Biochemist: The target is a bacterial MarR family EPS-associated transcriptional regulator.

Its sequence: MSPTQREFVKYKVLKAIEHNPNASQRELAKNLGVSLGSVNYCVKALVEKGFIKVENFIKSDNKKSYSYFITPRGVVEKGEITAQFLKTKMAEYDLLKAEISALKAEVADQTSAQD

The starting minibinder: SEKDRLDKIIFRVFLKEVLLVVRIHFPPGDKKAYEEVLRAVKEGHKGYKNEATDKLLEEFKKELYKIFFG

Structure prediction before any mutation:
Amino acid sequence: MSPTQREFVKYKVLKAIEHNPNASQRELAKNLGVSLGSVNYCVKALVEKGFIKVENFIKSDNKKSYSYFITPRGVVEKGEITAQFLKTKMAEYDLLKAEISALKAEVADQTSAQD
Amino acid sequence: SEKDRLDKIIFRVFLKEVLLVVRIHFPPGDKKAYEEVLRAVKEGHKGYKNEATDKLLEEFKKELYKIFFG
């Protein structure tokens, strides 16, 4: 998985936890279209860095369950990932713009050469 | 400079994202969360620091305070 893909998975996991703190890791993997191992690795890293907390509780059937809570540091990290995606997309736009300009010039040269 | 202009745009998006989430996820009066957000935002600011982003940070501090204590 590329560094950009890892950051995208991190962003998506933070966003998913923000909206549904009770989602299981299997649900996160299914909803994000990534492997359970990728989600597990991501969640472990986020907890280790203090971006999310894991809370345990007992359901009515005495089964252990987990909730994930975004921390203040996790909120700021999500914002930083968004800002980095914008920076990357602006660079990609500049590159695409240059490619379009080169193609337009090529078409113009071909049109002139037909005379 | 073009770098300063880009850093301003990027830092503004960063601050907007933080404020949106903070307004939803932390109760008013949570001094610990306020201090943690502010500390982390100041750290993130170091990578974008210029005259324009300094002004944006000061505006953010006022808005953050209002969200938590207003």

Structural biologist: The structures are predicted, and every binding outcome is computed from them rather than measured.

Biochemist: In the first trial, is A40L predicted to let the binder engage the target more strongly?

Structural biologist: Yes, more strongly. The alanine in the binder's second helix touches only target V76, while leucine also reaches target R73. The longer hydrophobic side chain probably covers surface that a methyl group leaves open. A40L enters the parent sequence, the best design so far, on which each new trial builds.

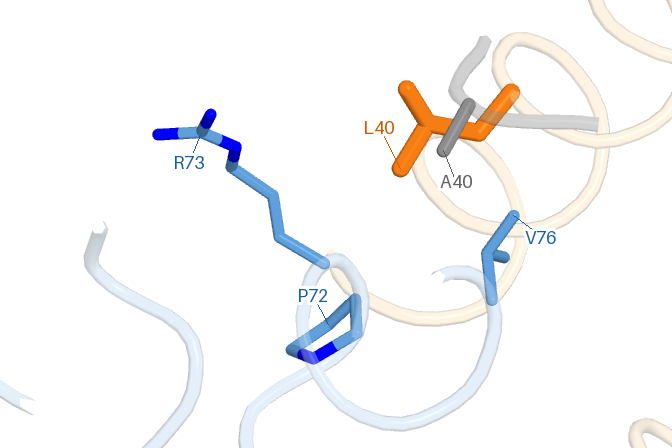
A40L beside target P72, R73 and V76, with the old side chain gray, the new one orange and target residues blue. Dashes in these pictures mark polar contacts in a single prediction; the discussion ignores those that don't recur across predictions.

Biochemist: Is H25N a predicted upgrade?

Structural biologist: Yes, an upgrade. This first-helix histidine rests against target E18 and I70 and hydrogen-bonds to the E18 backbone. Asparagine keeps only I70, while binder I9 picks up target M90. Those contacts don't readily explain the gain. H25N is carried forward.

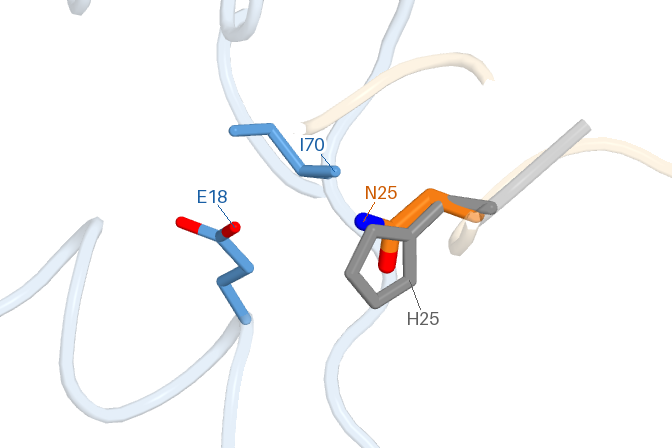
H25N with target E18 and I70.

Biochemist: Tell me plainly whether V18L helps or harms predicted binding.

Structural biologist: It harms it badly. Binder V18, in the first helix, sits against target V75, and with leucine the binder has no reliable placement. I infer that there is little room for a longer side chain. Valine stays.

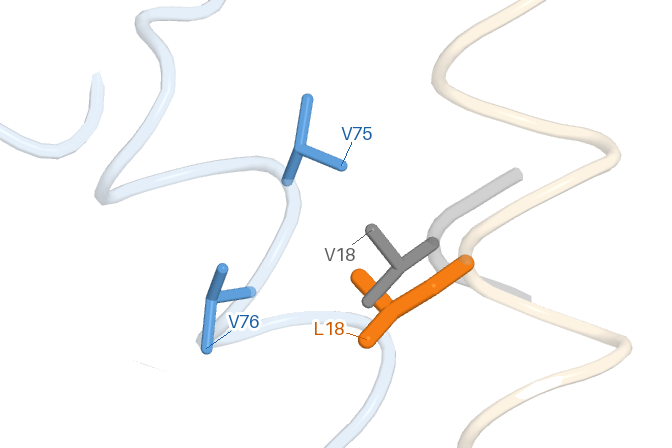
V18L with target V75 and V76.

Biochemist: Should F26I+V41L give the target a stronger partner than the parent sequence?

Structural biologist: No, a far weaker one is predicted. The binder's loop residue F26 covers target T71, P72 and V75, while its second-helix V41 grazes target V76. The variant has no dependable docking position. Isoleucine's branching near the backbone or leucine's extra bulk could be responsible, but this trial can't separate them. Both edits are dropped.

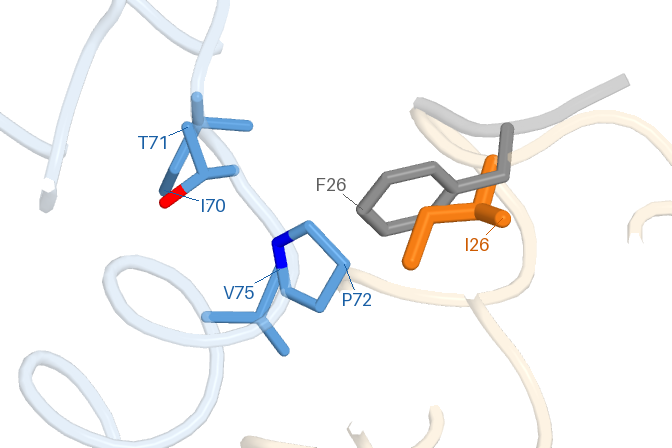
F26I with target I70, T71, P72 and V75.

Biochemist: Will L40M make the modelled binder engage more strongly?

Structural biologist: No, less strongly. Methionine keeps leucine's contacts with target R73 and V76 and adds P72. Elsewhere, binder E17 trades target T82 for G79, and binder I9 loses target M90. The flexible chain may seat the binder less favorably despite its wider reach. The parent sequence keeps leucine.

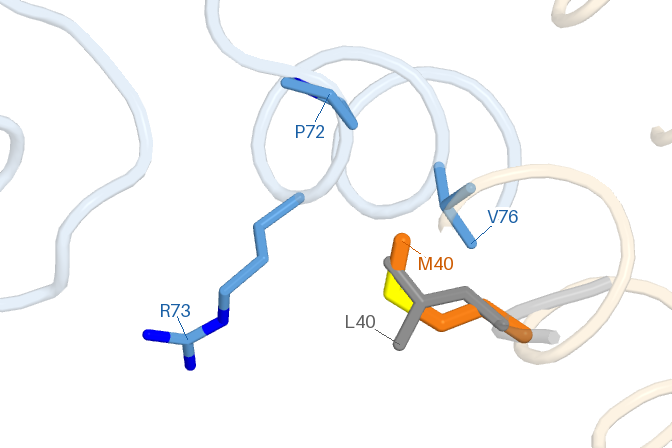
L40M with target P72, R73 and V76.

Biochemist: Does V18W come out as an upgrade?

Structural biologist: No, a large predicted downgrade. Valine fits against target V75, whereas the tryptophan variant yields no trustworthy complex. Both larger hydrophobic residues fare poorly, which suggests a size limit at binder position 18. Valine remains.

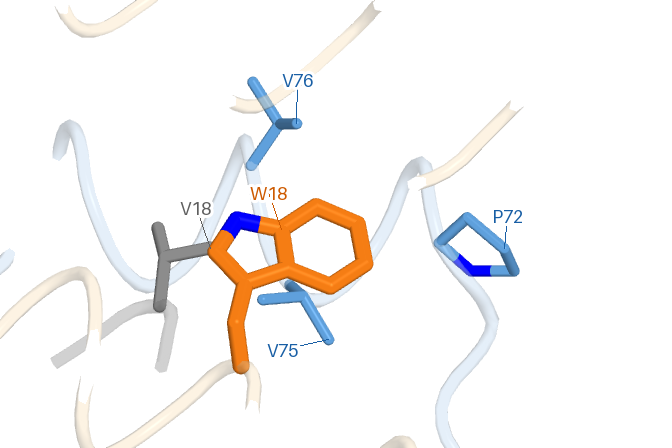
V18W with target P72, V75 and V76.

Biochemist: Does R12K help or harm computed binding?

Structural biologist: Neither, really. At this first-helix position, neither arginine nor lysine makes a lasting target contact, and the positive charge is conserved. The edit isn't kept.

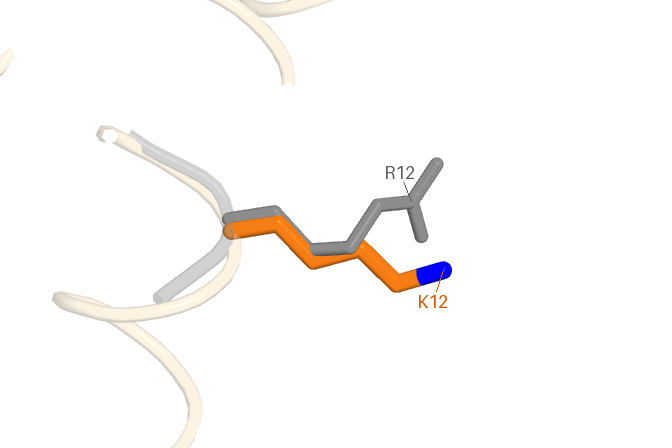
R12K, with no target residue close enough to be drawn.

Biochemist: Is F26R expected to give the target a stronger partner?

Structural biologist: No, a much weaker one. Phenylalanine lies across target T71, P72 and V75, but with arginine the binder can't be placed with confidence. A charged group is probably a poor substitute for a ring on this largely nonpolar patch. The binder retains F26.

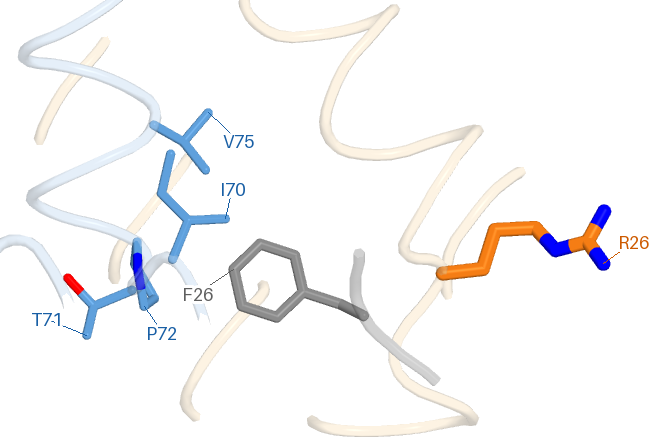
F26R, laid onto the parent sequence's pose, with target I70, T71, P72 and V75.

Biochemist: Will V21G+G44R strengthen predicted engagement?

Structural biologist: Yes, it strengthens it. Binder V21, in the first helix, contacts target E18, I70, V75 and K78, while glycine only brushes E18 and V75. In the second helix, G44 scarcely reaches target E80, whereas arginine lies against it and forms salt bridges with target E77 and E80. Binder I24 also gains contact with target E18, binder N25 hydrogen-bonds to that glutamate, and binder I10 reaches target L86, though binder V18 loses target V75.

Charge pairing may help, as may a resettling of the first helix, but neither edit is tested alone. Both join the parent sequence.

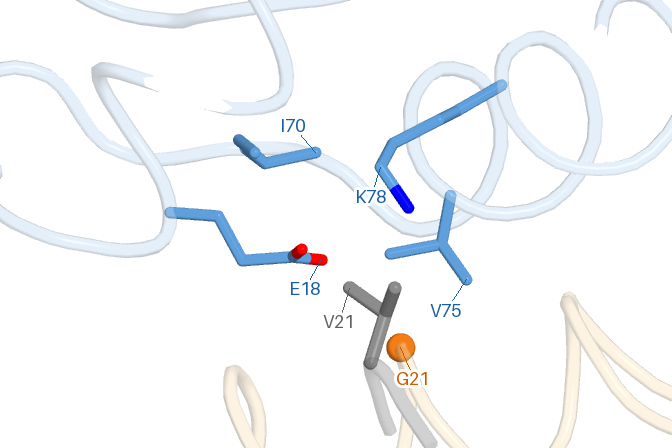
V21G with target E18, I70, V75 and K78.

Biochemist: Is I24H+V37F an upgrade?

Structural biologist: No, more of a sidegrade in the predictions. In the first helix, histidine keeps isoleucine's contact with target E18 and adds a hydrogen bond to its backbone. In the second, phenylalanine extends valine's contact with target P72 to V75 and V76. Other contacts appear too, but binder N25 and F26 both lose target V75, so the ring may just take over its neighbors' work. Neither edit is retained.

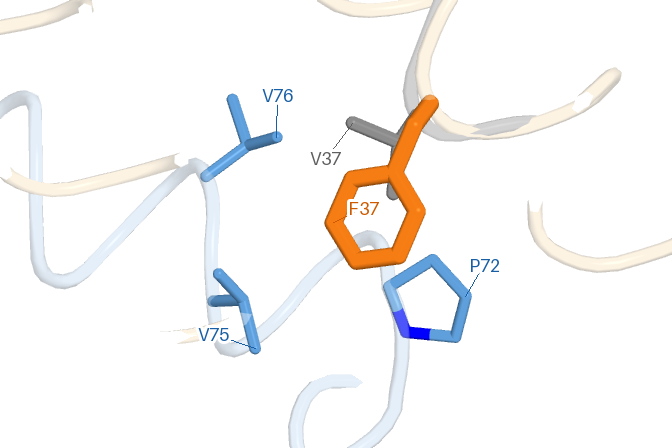
V37F with target P72, V75 and V76.

Biochemist: Plainly, does Y48R help or harm modelled binding?

Structural biologist: Neither. The second-helix tyrosine hydrogen-bonds to target E80 and Q84, and arginine replaces those bonds with a salt bridge to E80. One polar arrangement seems about as useful as the other. Tyrosine stays.

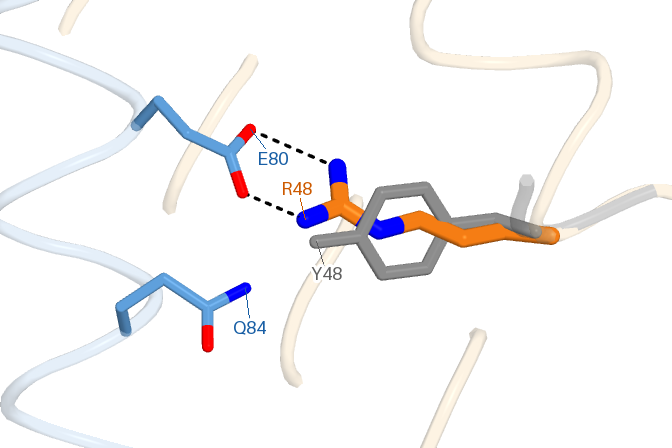
Y48R with target E80 and Q84.

Biochemist: Does I10L+F14V offer the target a stronger partner?

Structural biologist: No, an equivalent one is predicted. Both edits lie in the first helix. Leucine meets target A83, L86 and K87, just as isoleucine does. Phenylalanine spans target V76, G79 and E80, while valine reaches only G79. Binder V13 shifts from target L86 to T82 and A83, binder E17 gains target G79, and binder N25 loses target I70. Repacking may compensate for the missing ring. The parent sequence is unchanged.

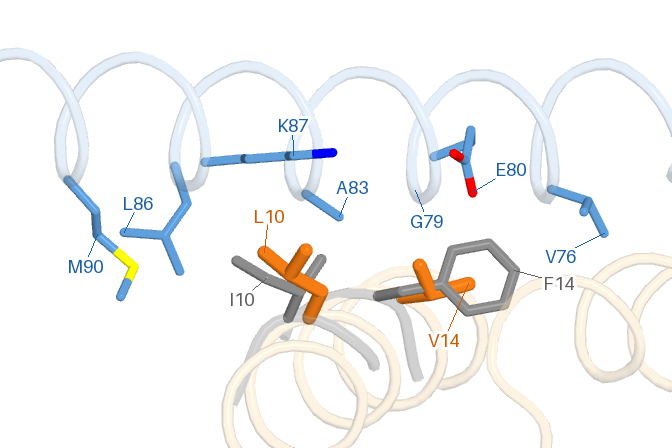
I10L+F14V with target V76, G79, E80, A83, L86, K87 and M90.

Biochemist: Is F26L expected to let the binder engage more strongly?

Structural biologist: No, about as strongly. Leucine gives up target T71 but still covers P72 and V75. Set beside the arginine result, this suggests the loop needs a suitably shaped hydrophobic side chain, which needn't be aromatic. The edit isn't carried forward.

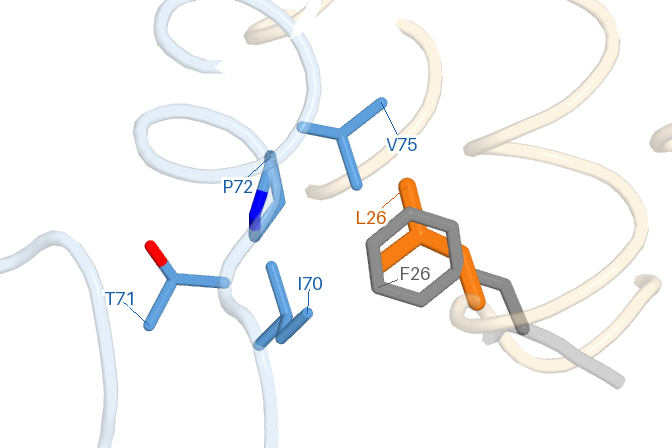
F26L with target I70, T71, P72 and V75.

Biochemist: Is V13M+V37Y a computed upgrade?

Structural biologist: No, a sidegrade. Methionine in the first helix keeps valine's contact with target L86 and adds T82. Tyrosine reaches beyond target P72 to V75 and V76, and binder L40 gains target P72. As in the trial containing V37F, binder N25 and F26 lose target V75, so gains and losses may cancel. Both valines stay.

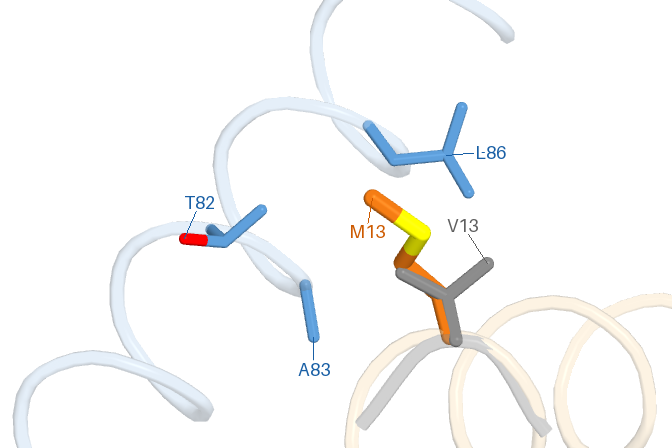
V13M with target T82, A83 and L86.

Biochemist: Tell me whether R44K+Y65F helps or harms predicted binding.

Structural biologist: Neither, really. Lysine loses arginine's salt bridges to target E77 and E80 and only skims V76 and E80. Binder position 65, in the third helix, has no persistent target contact with either ring. The bridges therefore look dispensable, which cautions against crediting them for the gain from V21G+G44R. Neither edit is kept.

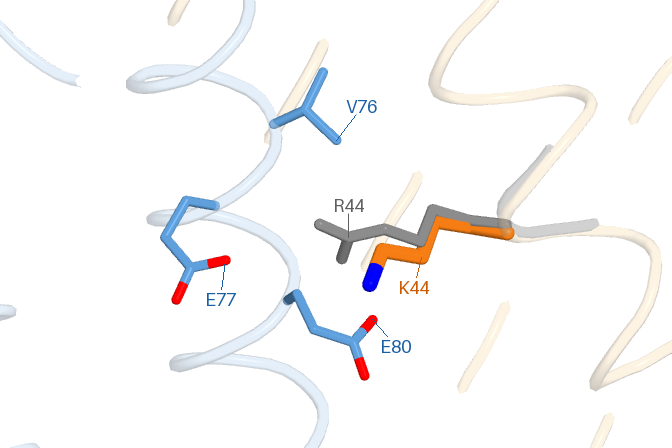
R44K with target V76, E77 and E80.

Biochemist: Does R44Y make a stronger predicted partner than the parent sequence?

Structural biologist: No, an equivalent one. Tyrosine still leans on target E80, without the salt bridges, and binder Y48 loses its hydrogen bond to target Q84. Positive charge seems optional at binder position 44. Arginine remains.

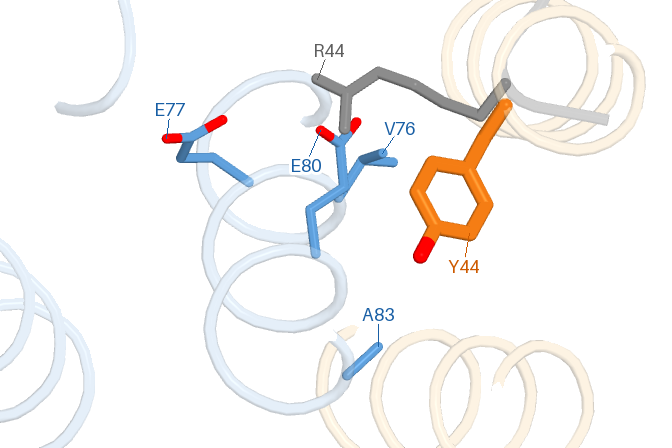
R44Y with target V76, E77, E80 and A83.

Biochemist: Will V41W let the binder engage the target more strongly?

Structural biologist: No, far less strongly, by prediction. Valine lightly touches target V76, but tryptophan finds no consistent target contact. Binder L40 gains target P72, yet binder I9 loses target M90, binder R44 no longer nestles against target E80, and binder Y48 loses its bond to target Q84. The bulky ring may disturb how the binder's helices fit together. The edit is dropped.

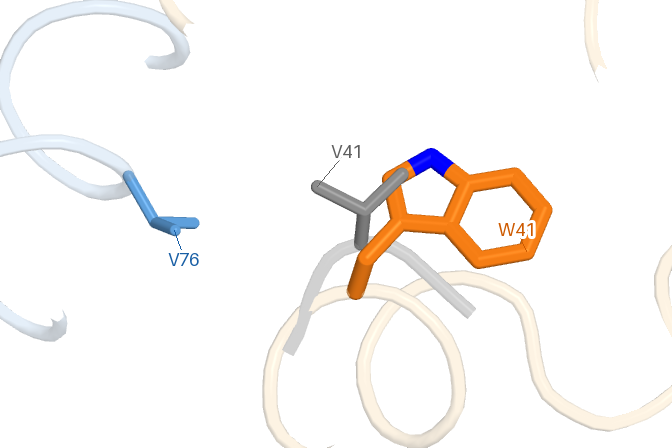
V41W with target V76.

Biochemist: Which design ranks best overall?

Structural biologist: The one carrying V21G+H25N+A40L+G44R. Its predicted binding is far better than the starting design's, and its interface is modelled with confidence.

Its sequence: SEKDRLDKIIFRVFLKEVLLGVRINFPPGDKKAYEEVLRLVKERHKGYKNEATDKLLEEFKKELYKIFFG

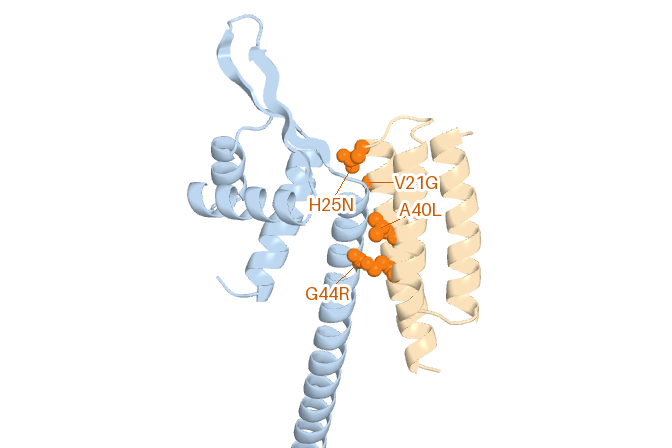
The whole final complex, with the target pale blue, the binder pale orange and side chains that differ from the start as orange spheres.

Biochemist: What does this target want from a binder?

Structural biologist: The predictions favor a mostly hydrophobic face along the target's helix from P72 to M90. Binder L6, I9, I10 and V13 cover the stretch around target A83, L86, K87 and M90. Binder F14, V18 and L40 gather around target V76, and binder F26, E36 and V37 around target P72. Leucine is preferred to alanine or methionine at binder position 40, valine is favored at 18, and phenylalanine or leucine serves at 26.

Polar contacts complete the interface. Binder E17 pairs with target K78, although no edit tests it. Asparagine is favored over histidine at binder position 25, beside target E18 and I70. Binder G21 and R44 are favored as a pair, but the positions facing target E80 are tolerant: arginine, lysine or tyrosine at 44, and tyrosine or arginine at 48.

The predictions argue against larger residues at binder position 18, arginine at 26, tryptophan at 41 and the combination F26I+V41L. They favor side chains that fit the available space, and extra contacts alone don't reliably improve a design.